Target, an ABM domain-containing protein from bacteria: MVTHLHVGFKIKNYEQWKQGYDASAKLRKASGEISFQVFRNVDDPNTVTVLSAQKSAEKVQAFLDSPDLKARMKAAGIIEMGRMLIMEQMDSGTH

Starting binder, an antibody Fv: VH: QVQLQESGPGLVKPSETLSLTCSISGVSIDGRFWSWIRQSPGKGLEWIGYIYDDESTNYNPSLKSRLTISVDTSKNQFSLKITSVTAADTAVYYCASERVTVSETESYWGQGTPVTVSS VL: EIVLTQSPATLSVSPGGRASLSCRASQSFVLWISWYQQKPGQAPRLVIYGTSSRATDISPRFSGSRSGTDFNLTISRMQSGDFAVYFCQQTGSKSETFGQGTKLEIK

The site is largely helical. The heavy chain (HC) faces K26, L27 and K29 and reaches the loop residues K55 and S66, while the light chain (LC) runs from N13 to K26 and also meets R72 and A75. Antibody residues carry the prefix HC or LC and are numbered sequentially along each chain; unprefixed residues belong to the target.

All structures here are modelled, and the effect of each mutation is inferred by computation rather than measured. Each design is made from, and compared with, the best one so far, called the parent.

The first design changes LC L to N at position 31 and LC S to Y at position 93. Versus the parent, it is predicted to be the stronger binder. In CDR-L1, LC N31 trades the leucine's contact with A75 for a hydrogen bond to Q19. In CDR-L3, LC Y93 gives up the serine's side-chain hydrogen bond to D22 but keeps the backbone one, and its ring extends to A25 and F36. Covering this nonpolar patch plausibly repays the lost bond, although either mutation could account for the gain. This design becomes the parent.

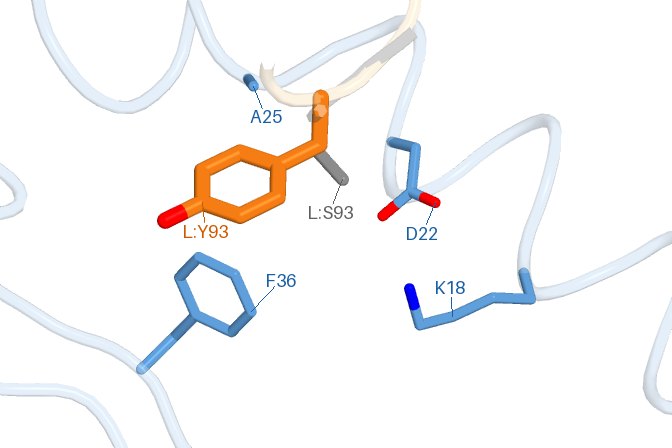
LC S to Y at position 93, near K18, D22, A25 and F36, with the old side chain gray, the new one orange and target residues blue. In every panel, a dashed line is a polar contact in that particular model; the text follows the consensus of the predictions, so the two can differ.

The next design carries HC F to R at position 33 and HC V to P at position 102. In comparison to the parent, it shows a large loss of predicted affinity. In the parent, HC F33 of CDR-H1 lies against K26 and K29, and HC V102 of CDR-H3 against L27 and S66. The variant cannot be placed reliably on the target, so its contacts are unknown. Arginine would bring positive charge between two lysines, and proline may distort the loop. The parent is retained.

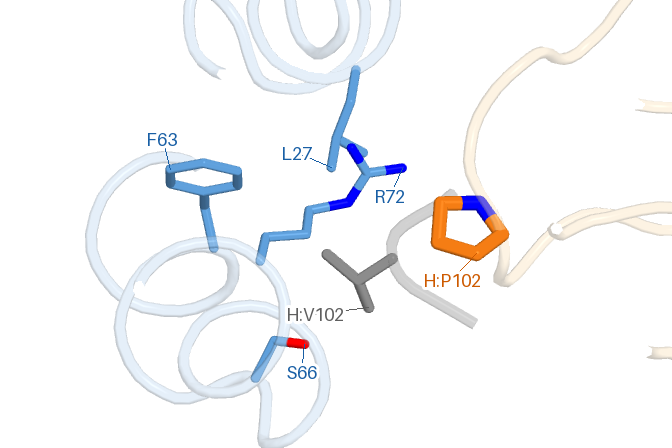
HC V to P at position 102, overlaid on the parent's pose, with L27, F63, S66 and R72.

Changing HC S to K at position 56 and HC E to N at position 98 renders the binder far less potent in the prediction. HC S56 of CDR-H2 had hydrogen-bonded to K29, and HC E98 of CDR-H3 had formed a salt bridge with K26. No dependable binding geometry emerges. Adding a cation and removing an anion probably both work against a surface rich in lysine, and neither mutation is kept.

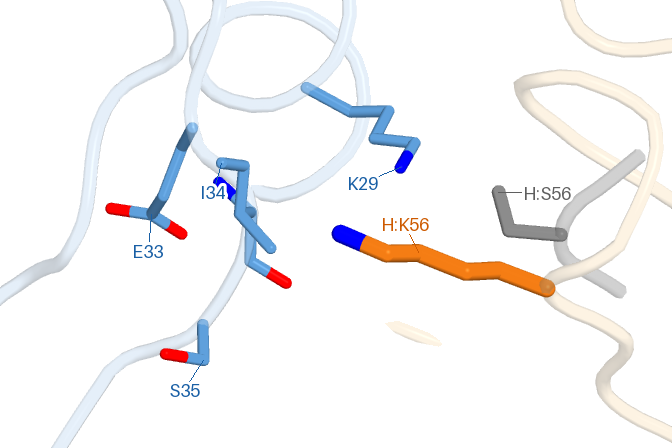
HC S to K at position 56, overlaid on the parent's pose, with K29, E33, I34 and S35.

With HC Y to R at position 50 and HC D to N at position 54, both in CDR-H2, the variant is expected to bind much more weakly than the parent. The tyrosine had rested against K26, and the aspartate had paired with K29. The new complex is too uncertain to read, but arginine could repel K26, and asparagine preserves the aspartate's shape without the charge a salt bridge requires. The parent stands.

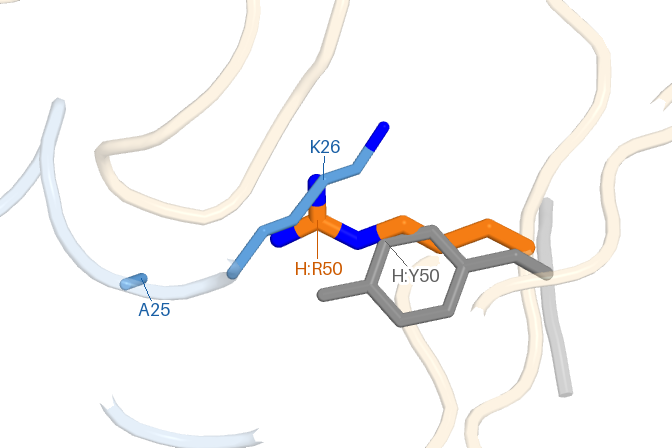
HC Y to R at position 50, overlaid on the parent's pose, with A25 and K26.

The binder carrying HC Y to P at position 52 and HC T to D at position 101 shows a steep fall in computed affinity. In the parent, HC Y52 covers K29 and A30, while HC T101 only grazes L27. The variant finds no well-defined orientation. Proline removes a broad aromatic face and constrains CDR-H2, and aspartate would put a charge beside a leucine; either could be costly. Both are discarded.

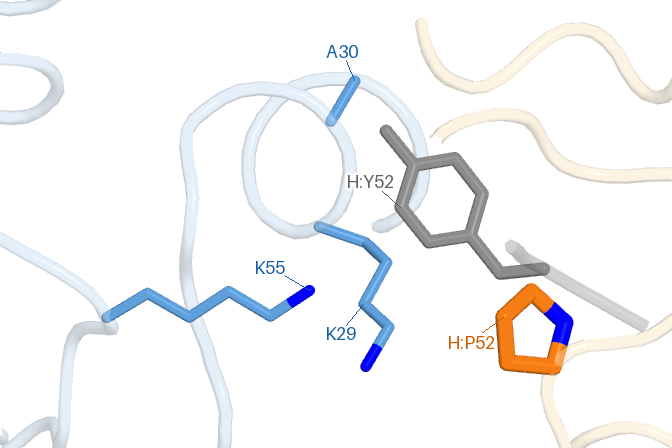
HC Y to P at position 52, overlaid on the parent's pose, with K29, A30 and K55.

Mutating HC T to A at position 101 and LC T to S at position 91 makes the binder more potent in the model. Both side chains shrink, and both remain marginal: HC A101 still skims L27, and LC S91 brushes K26 as well as A23. Nearby, LC F29 gains contact with N13, and LC N31 exchanges its bond to Q19 for contact with A75, while HC V102 leaves L27 and LC W32 leaves A75. These shifts offer no clear explanation for the gain. The design becomes the parent.

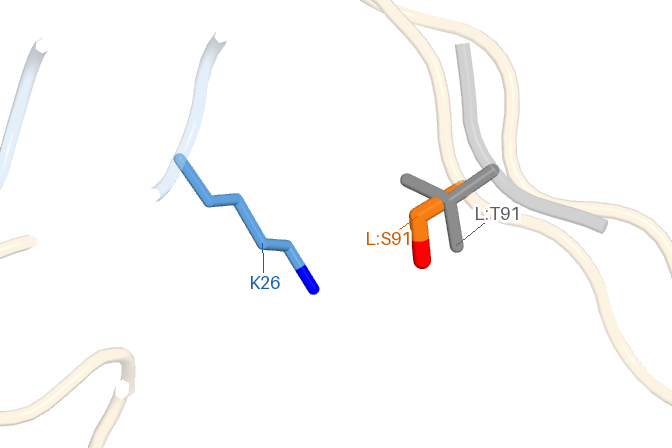
LC T to S at position 91, beside K26.

A design with HC Y to H at position 50 and LC E to D at position 96 is predicted to be much the weaker binder. Both original residues engage K26, the tyrosine through nonpolar contact and the CDR-L3 glutamate through a salt bridge. The variant's placement is unresolved. Histidine offers a smaller, more polar ring, and aspartate is one methylene shorter than glutamate, so even these conservative changes may leave K26 poorly enclosed. Neither is adopted.

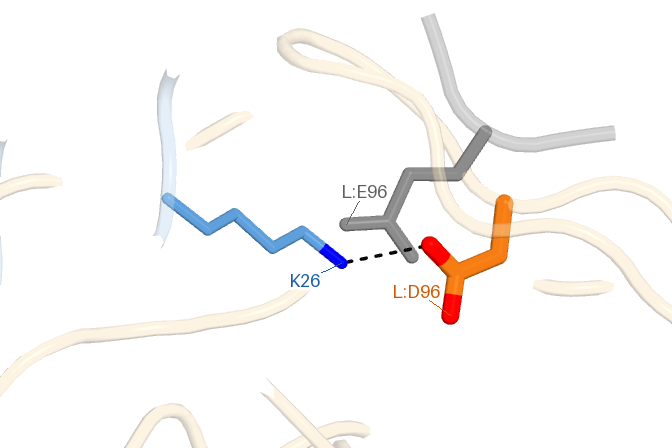
LC E to D at position 96, beside K26.

The combination of HC F to P at position 33 and HC Y to H at position 52 brings a large drop in modelled affinity. The parent's two rings together cover K26, K29 and A30, and without them no trustworthy complex is obtained. Lysine has a long hydrocarbon stem beneath its charge, which large aromatic faces probably shelter better than proline or histidine can. The parent is unchanged.

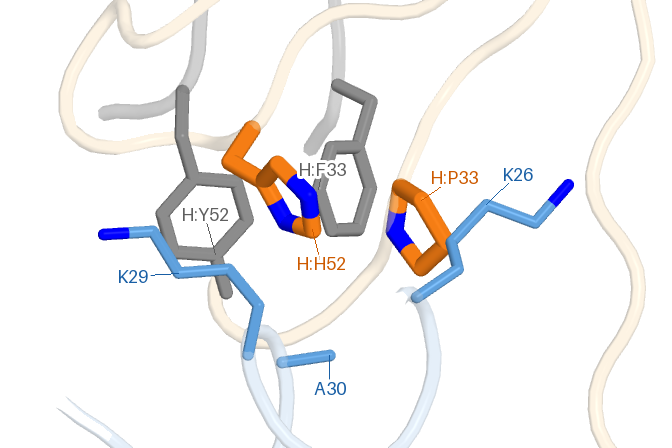
HC Y to H at position 52 and HC F to P at position 33, with K26, K29 and A30.

Introducing HC Y to E at position 52 and HC S to Y at position 56 leaves the binder far less potent by prediction. HC E52 stays against K29 and forms a salt bridge with it, but loses the tyrosine's contact with A30. HC Y56 leans on K29 without the serine's hydrogen bond. LC N31 also regains hydrogen bonding to Q19. The new polar contacts evidently fall short, which suggests that K29 is better served by a ring at HC 52 and a small hydroxyl at HC 56 than by added charge. The design is set aside.

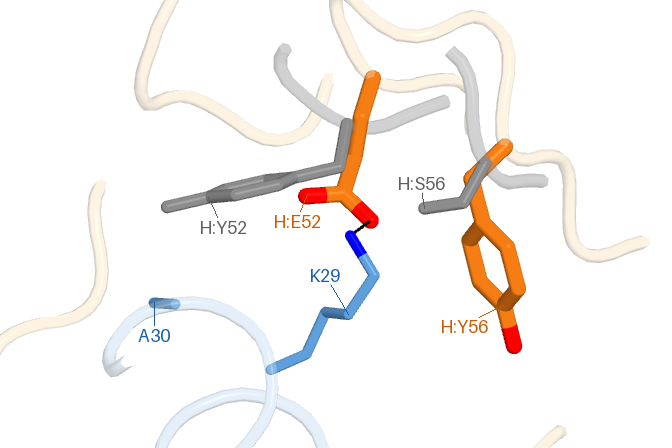
HC Y to E at position 52 and HC S to Y at position 56, with K29 and A30.

Versus the parent, the variant with HC F to L at position 33 and LC G to M at position 92 is expected to be far weaker. HC L33 keeps the phenylalanine's contact with K26 but no longer reaches K29. Where the CDR-L3 glycine lightly met D22 and A23, methionine skims A23, K26 and R72. The whole antibody shifts, gaining hydrogen bonds from HC S103 to D68 and from LC S91 to K26, but losing contact with N13, E15 and S66. Lost aromatic surface, added bulk or both may displace it. The parent is retained.

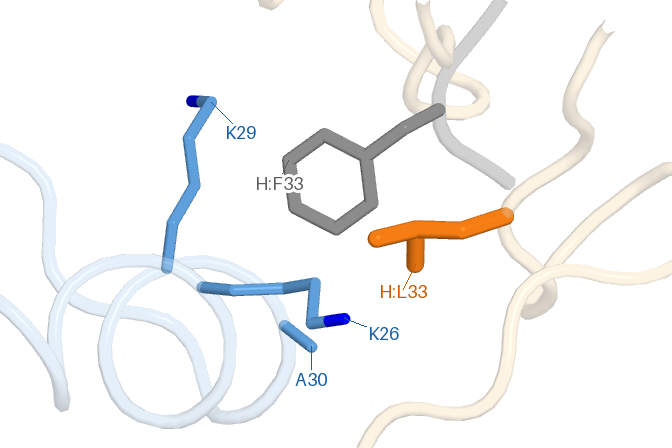
HC F to L at position 33, with K26, K29 and A30.

The binder carrying HC V to A at position 102 and LC G to S at position 92 shows a gain in predicted affinity. HC A102 replaces the valine's firm contact at S66 with glancing ones at L27, S66 and D68. LC S92 sits lightly against D22 and A23, as the glycine did, and LC K94 comes close to the like charge of K18. The contacts do not account for the improvement, though serine may steady the loop with little added bulk. Both mutations are carried forward.

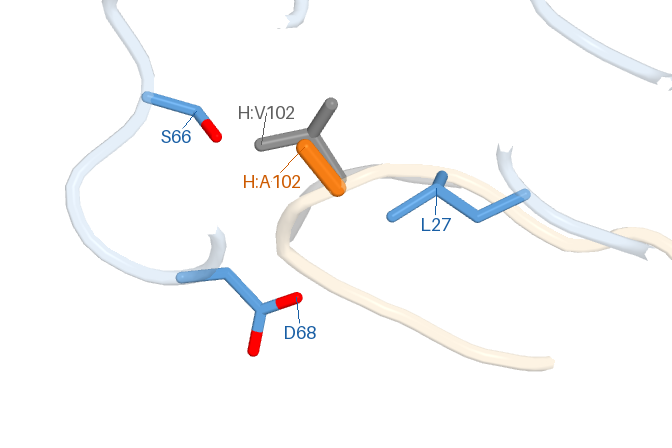
HC V to A at position 102, with L27, S66 and D68.

Changing LC F to Y at position 29 and LC S to G at position 95 raises the computed potency. LC Y29 of CDR-L1 keeps the phenylalanine's contacts with E15 and Q16 and adds Q19, from which LC V30 draws back. A hydroxyl-bearing ring plausibly suits this polar stretch of helix. LC 95 makes no lasting target contact as either residue, so any contribution from glycine is probably through the shape of CDR-L3. This design is the new parent.

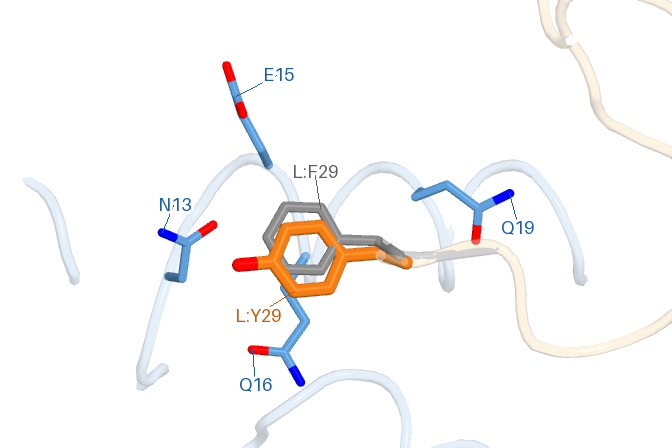
LC F to Y at position 29, with N13, E15, Q16 and Q19.

With LC N to A at position 31 and LC S to N at position 92, the variant is predicted to bind more weakly than the parent. LC A31 retains only a trace of the asparagine's contact with A75. LC N92 lies against D22, as the serine now does, and LC Q27 gains a hydrogen bond to Q19. Thinner coverage of A75 or a larger residue at LC 92 may outweigh that bond. Neither mutation is kept.

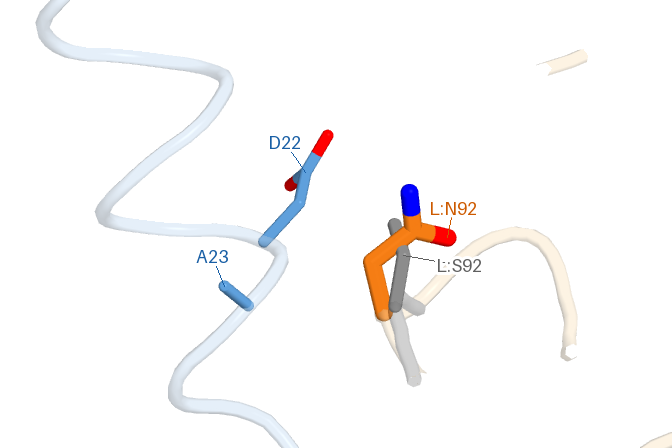
LC S to N at position 92, with D22 and A23.

The design bearing HC D to F at position 54 and LC Y to F at position 93 suffers a large loss of expected affinity. In the parent, HC D54 forms salt bridges with K29 and K55, and LC Y93 spans D22, A25 and F36. The variant cannot be positioned with any certainty. Because LC 93 keeps its ring, the missing carboxylate is the likelier cause, consistent with the earlier asparagine at HC 54, but a role for the tyrosine hydroxyl cannot be excluded. The parent stands.

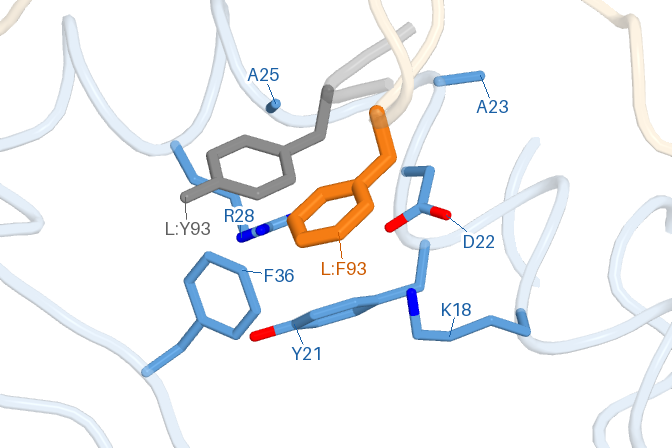
LC Y to F at position 93, overlaid on the parent's pose, with K18, Y21, D22, A23, A25, R28 and F36.

Mutating LC V to Y at position 30 and LC Y to N at position 93 lowers the modelled potency. Where valine hardly reached Q19, LC Y30 makes a backbone hydrogen bond to it and rests on A23; LC Q27 and LC Y29 also bond to Q19. LC N93 keeps the backbone bond to D22 and adds a side-chain one, but abandons A25 and F36. This roughly reverses the first design's trade, and again suggests that covering the nonpolar patch matters more than extra hydrogen bonds. The design is not adopted.

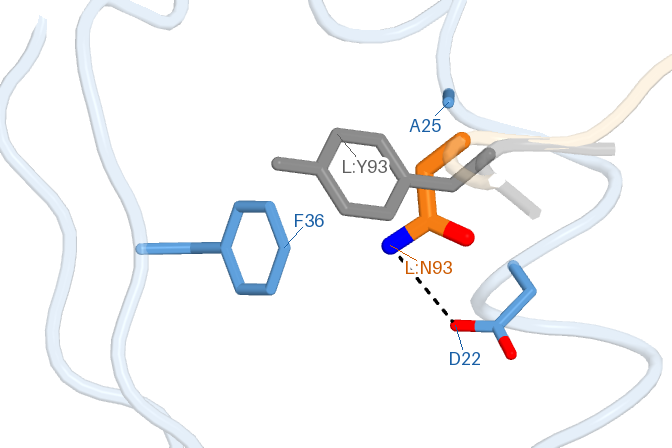
LC Y to N at position 93, with D22, A25 and F36.

The variant with LC W to R at position 32 and LC S to R at position 92 is predicted to be much weaker than the parent. The CDR-L1 tryptophan had lain against R72; LC R32 does too, and gains a salt bridge with D68, but sets its own positive charge beside R72. LC R92 stays against D22 and hydrogen-bonds to Q19. Meanwhile, HC D54 loses K55, and LC Y29 loses E15 and Q16. Repulsion and crowding may together loosen both ends of the interface, and the parent is retained.

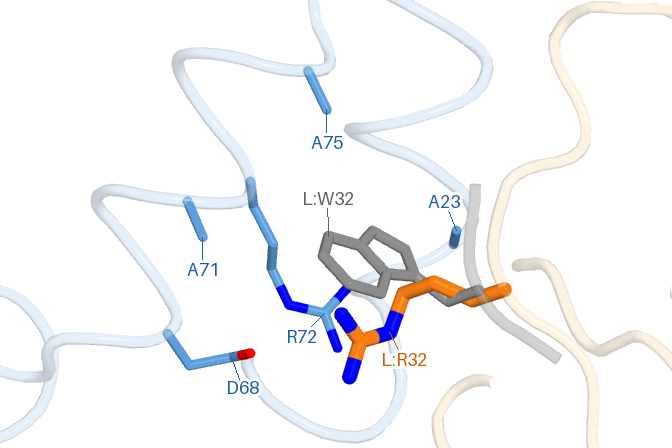
LC W to R at position 32, with A23, D68, A71, R72 and A75.

The best design overall is therefore the one that introduced LC Y29 and LC G95. It also carries LC N31, S91, S92 and Y93 and HC A101 and A102. Its interface is modelled with confidence, and it is predicted to bind far better than the starting antibody.

Its sequence: VH: QVQLQESGPGLVKPSETLSLTCSISGVSIDGRFWSWIRQSPGKGLEWIGYIYDDESTNYNPSLKSRLTISVDTSKNQFSLKITSVTAADTAVYYCASERVAASETESYWGQGTPVTVSS VL: EIVLTQSPATLSVSPGGRASLSCRASQSYVNWISWYQQKPGQAPRLVIYGTSSRATDISPRFSGSRSGTDFNLTISRMQSGDFAVYFCQQSSYKGETFGQGTKLEIK

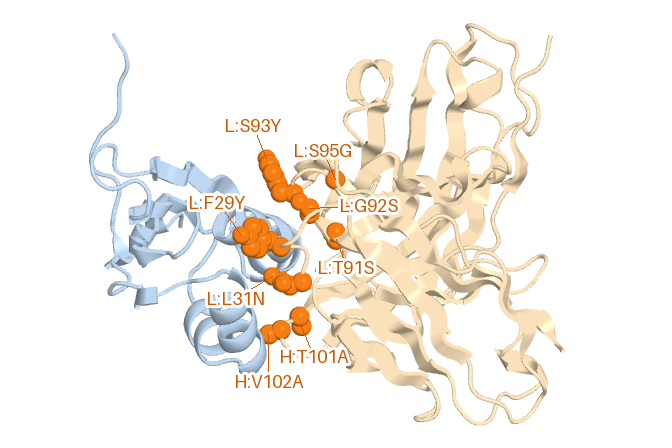
The final complex, with the target pale blue, the binder pale orange and side chains that differ from the start as orange spheres.

Since mutations came in pairs, preferences at single positions remain inferences. The predictions favor, above all, an enclosure for K26 and K29: aromatic rings at HC F33, Y50 and Y52 along the lysine stems, with polar partners for their tips. HC E98 and LC E96 pair with K26, HC D54 bridges K29 and K55, and HC S56 hydrogen-bonds to K29. HC V100 adds nonpolar contact with K26 and L27.

Around this core, the predictions favor tyrosine at LC 93 over D22, A25 and F36, tyrosine at LC 29 along E15, Q16 and Q19, tryptophan at LC 32 against R72, and asparagine at LC 31 beside A75. Small residues suit LC 91 and 92 and HC 101 and 102. They disfavor new positive charge near K26, K29 or R72, removing or shortening the acidic partners, proline at the HC positions tried, bulk at LC 92, and trading an aromatic contact for an extra hydrogen bond or salt bridge.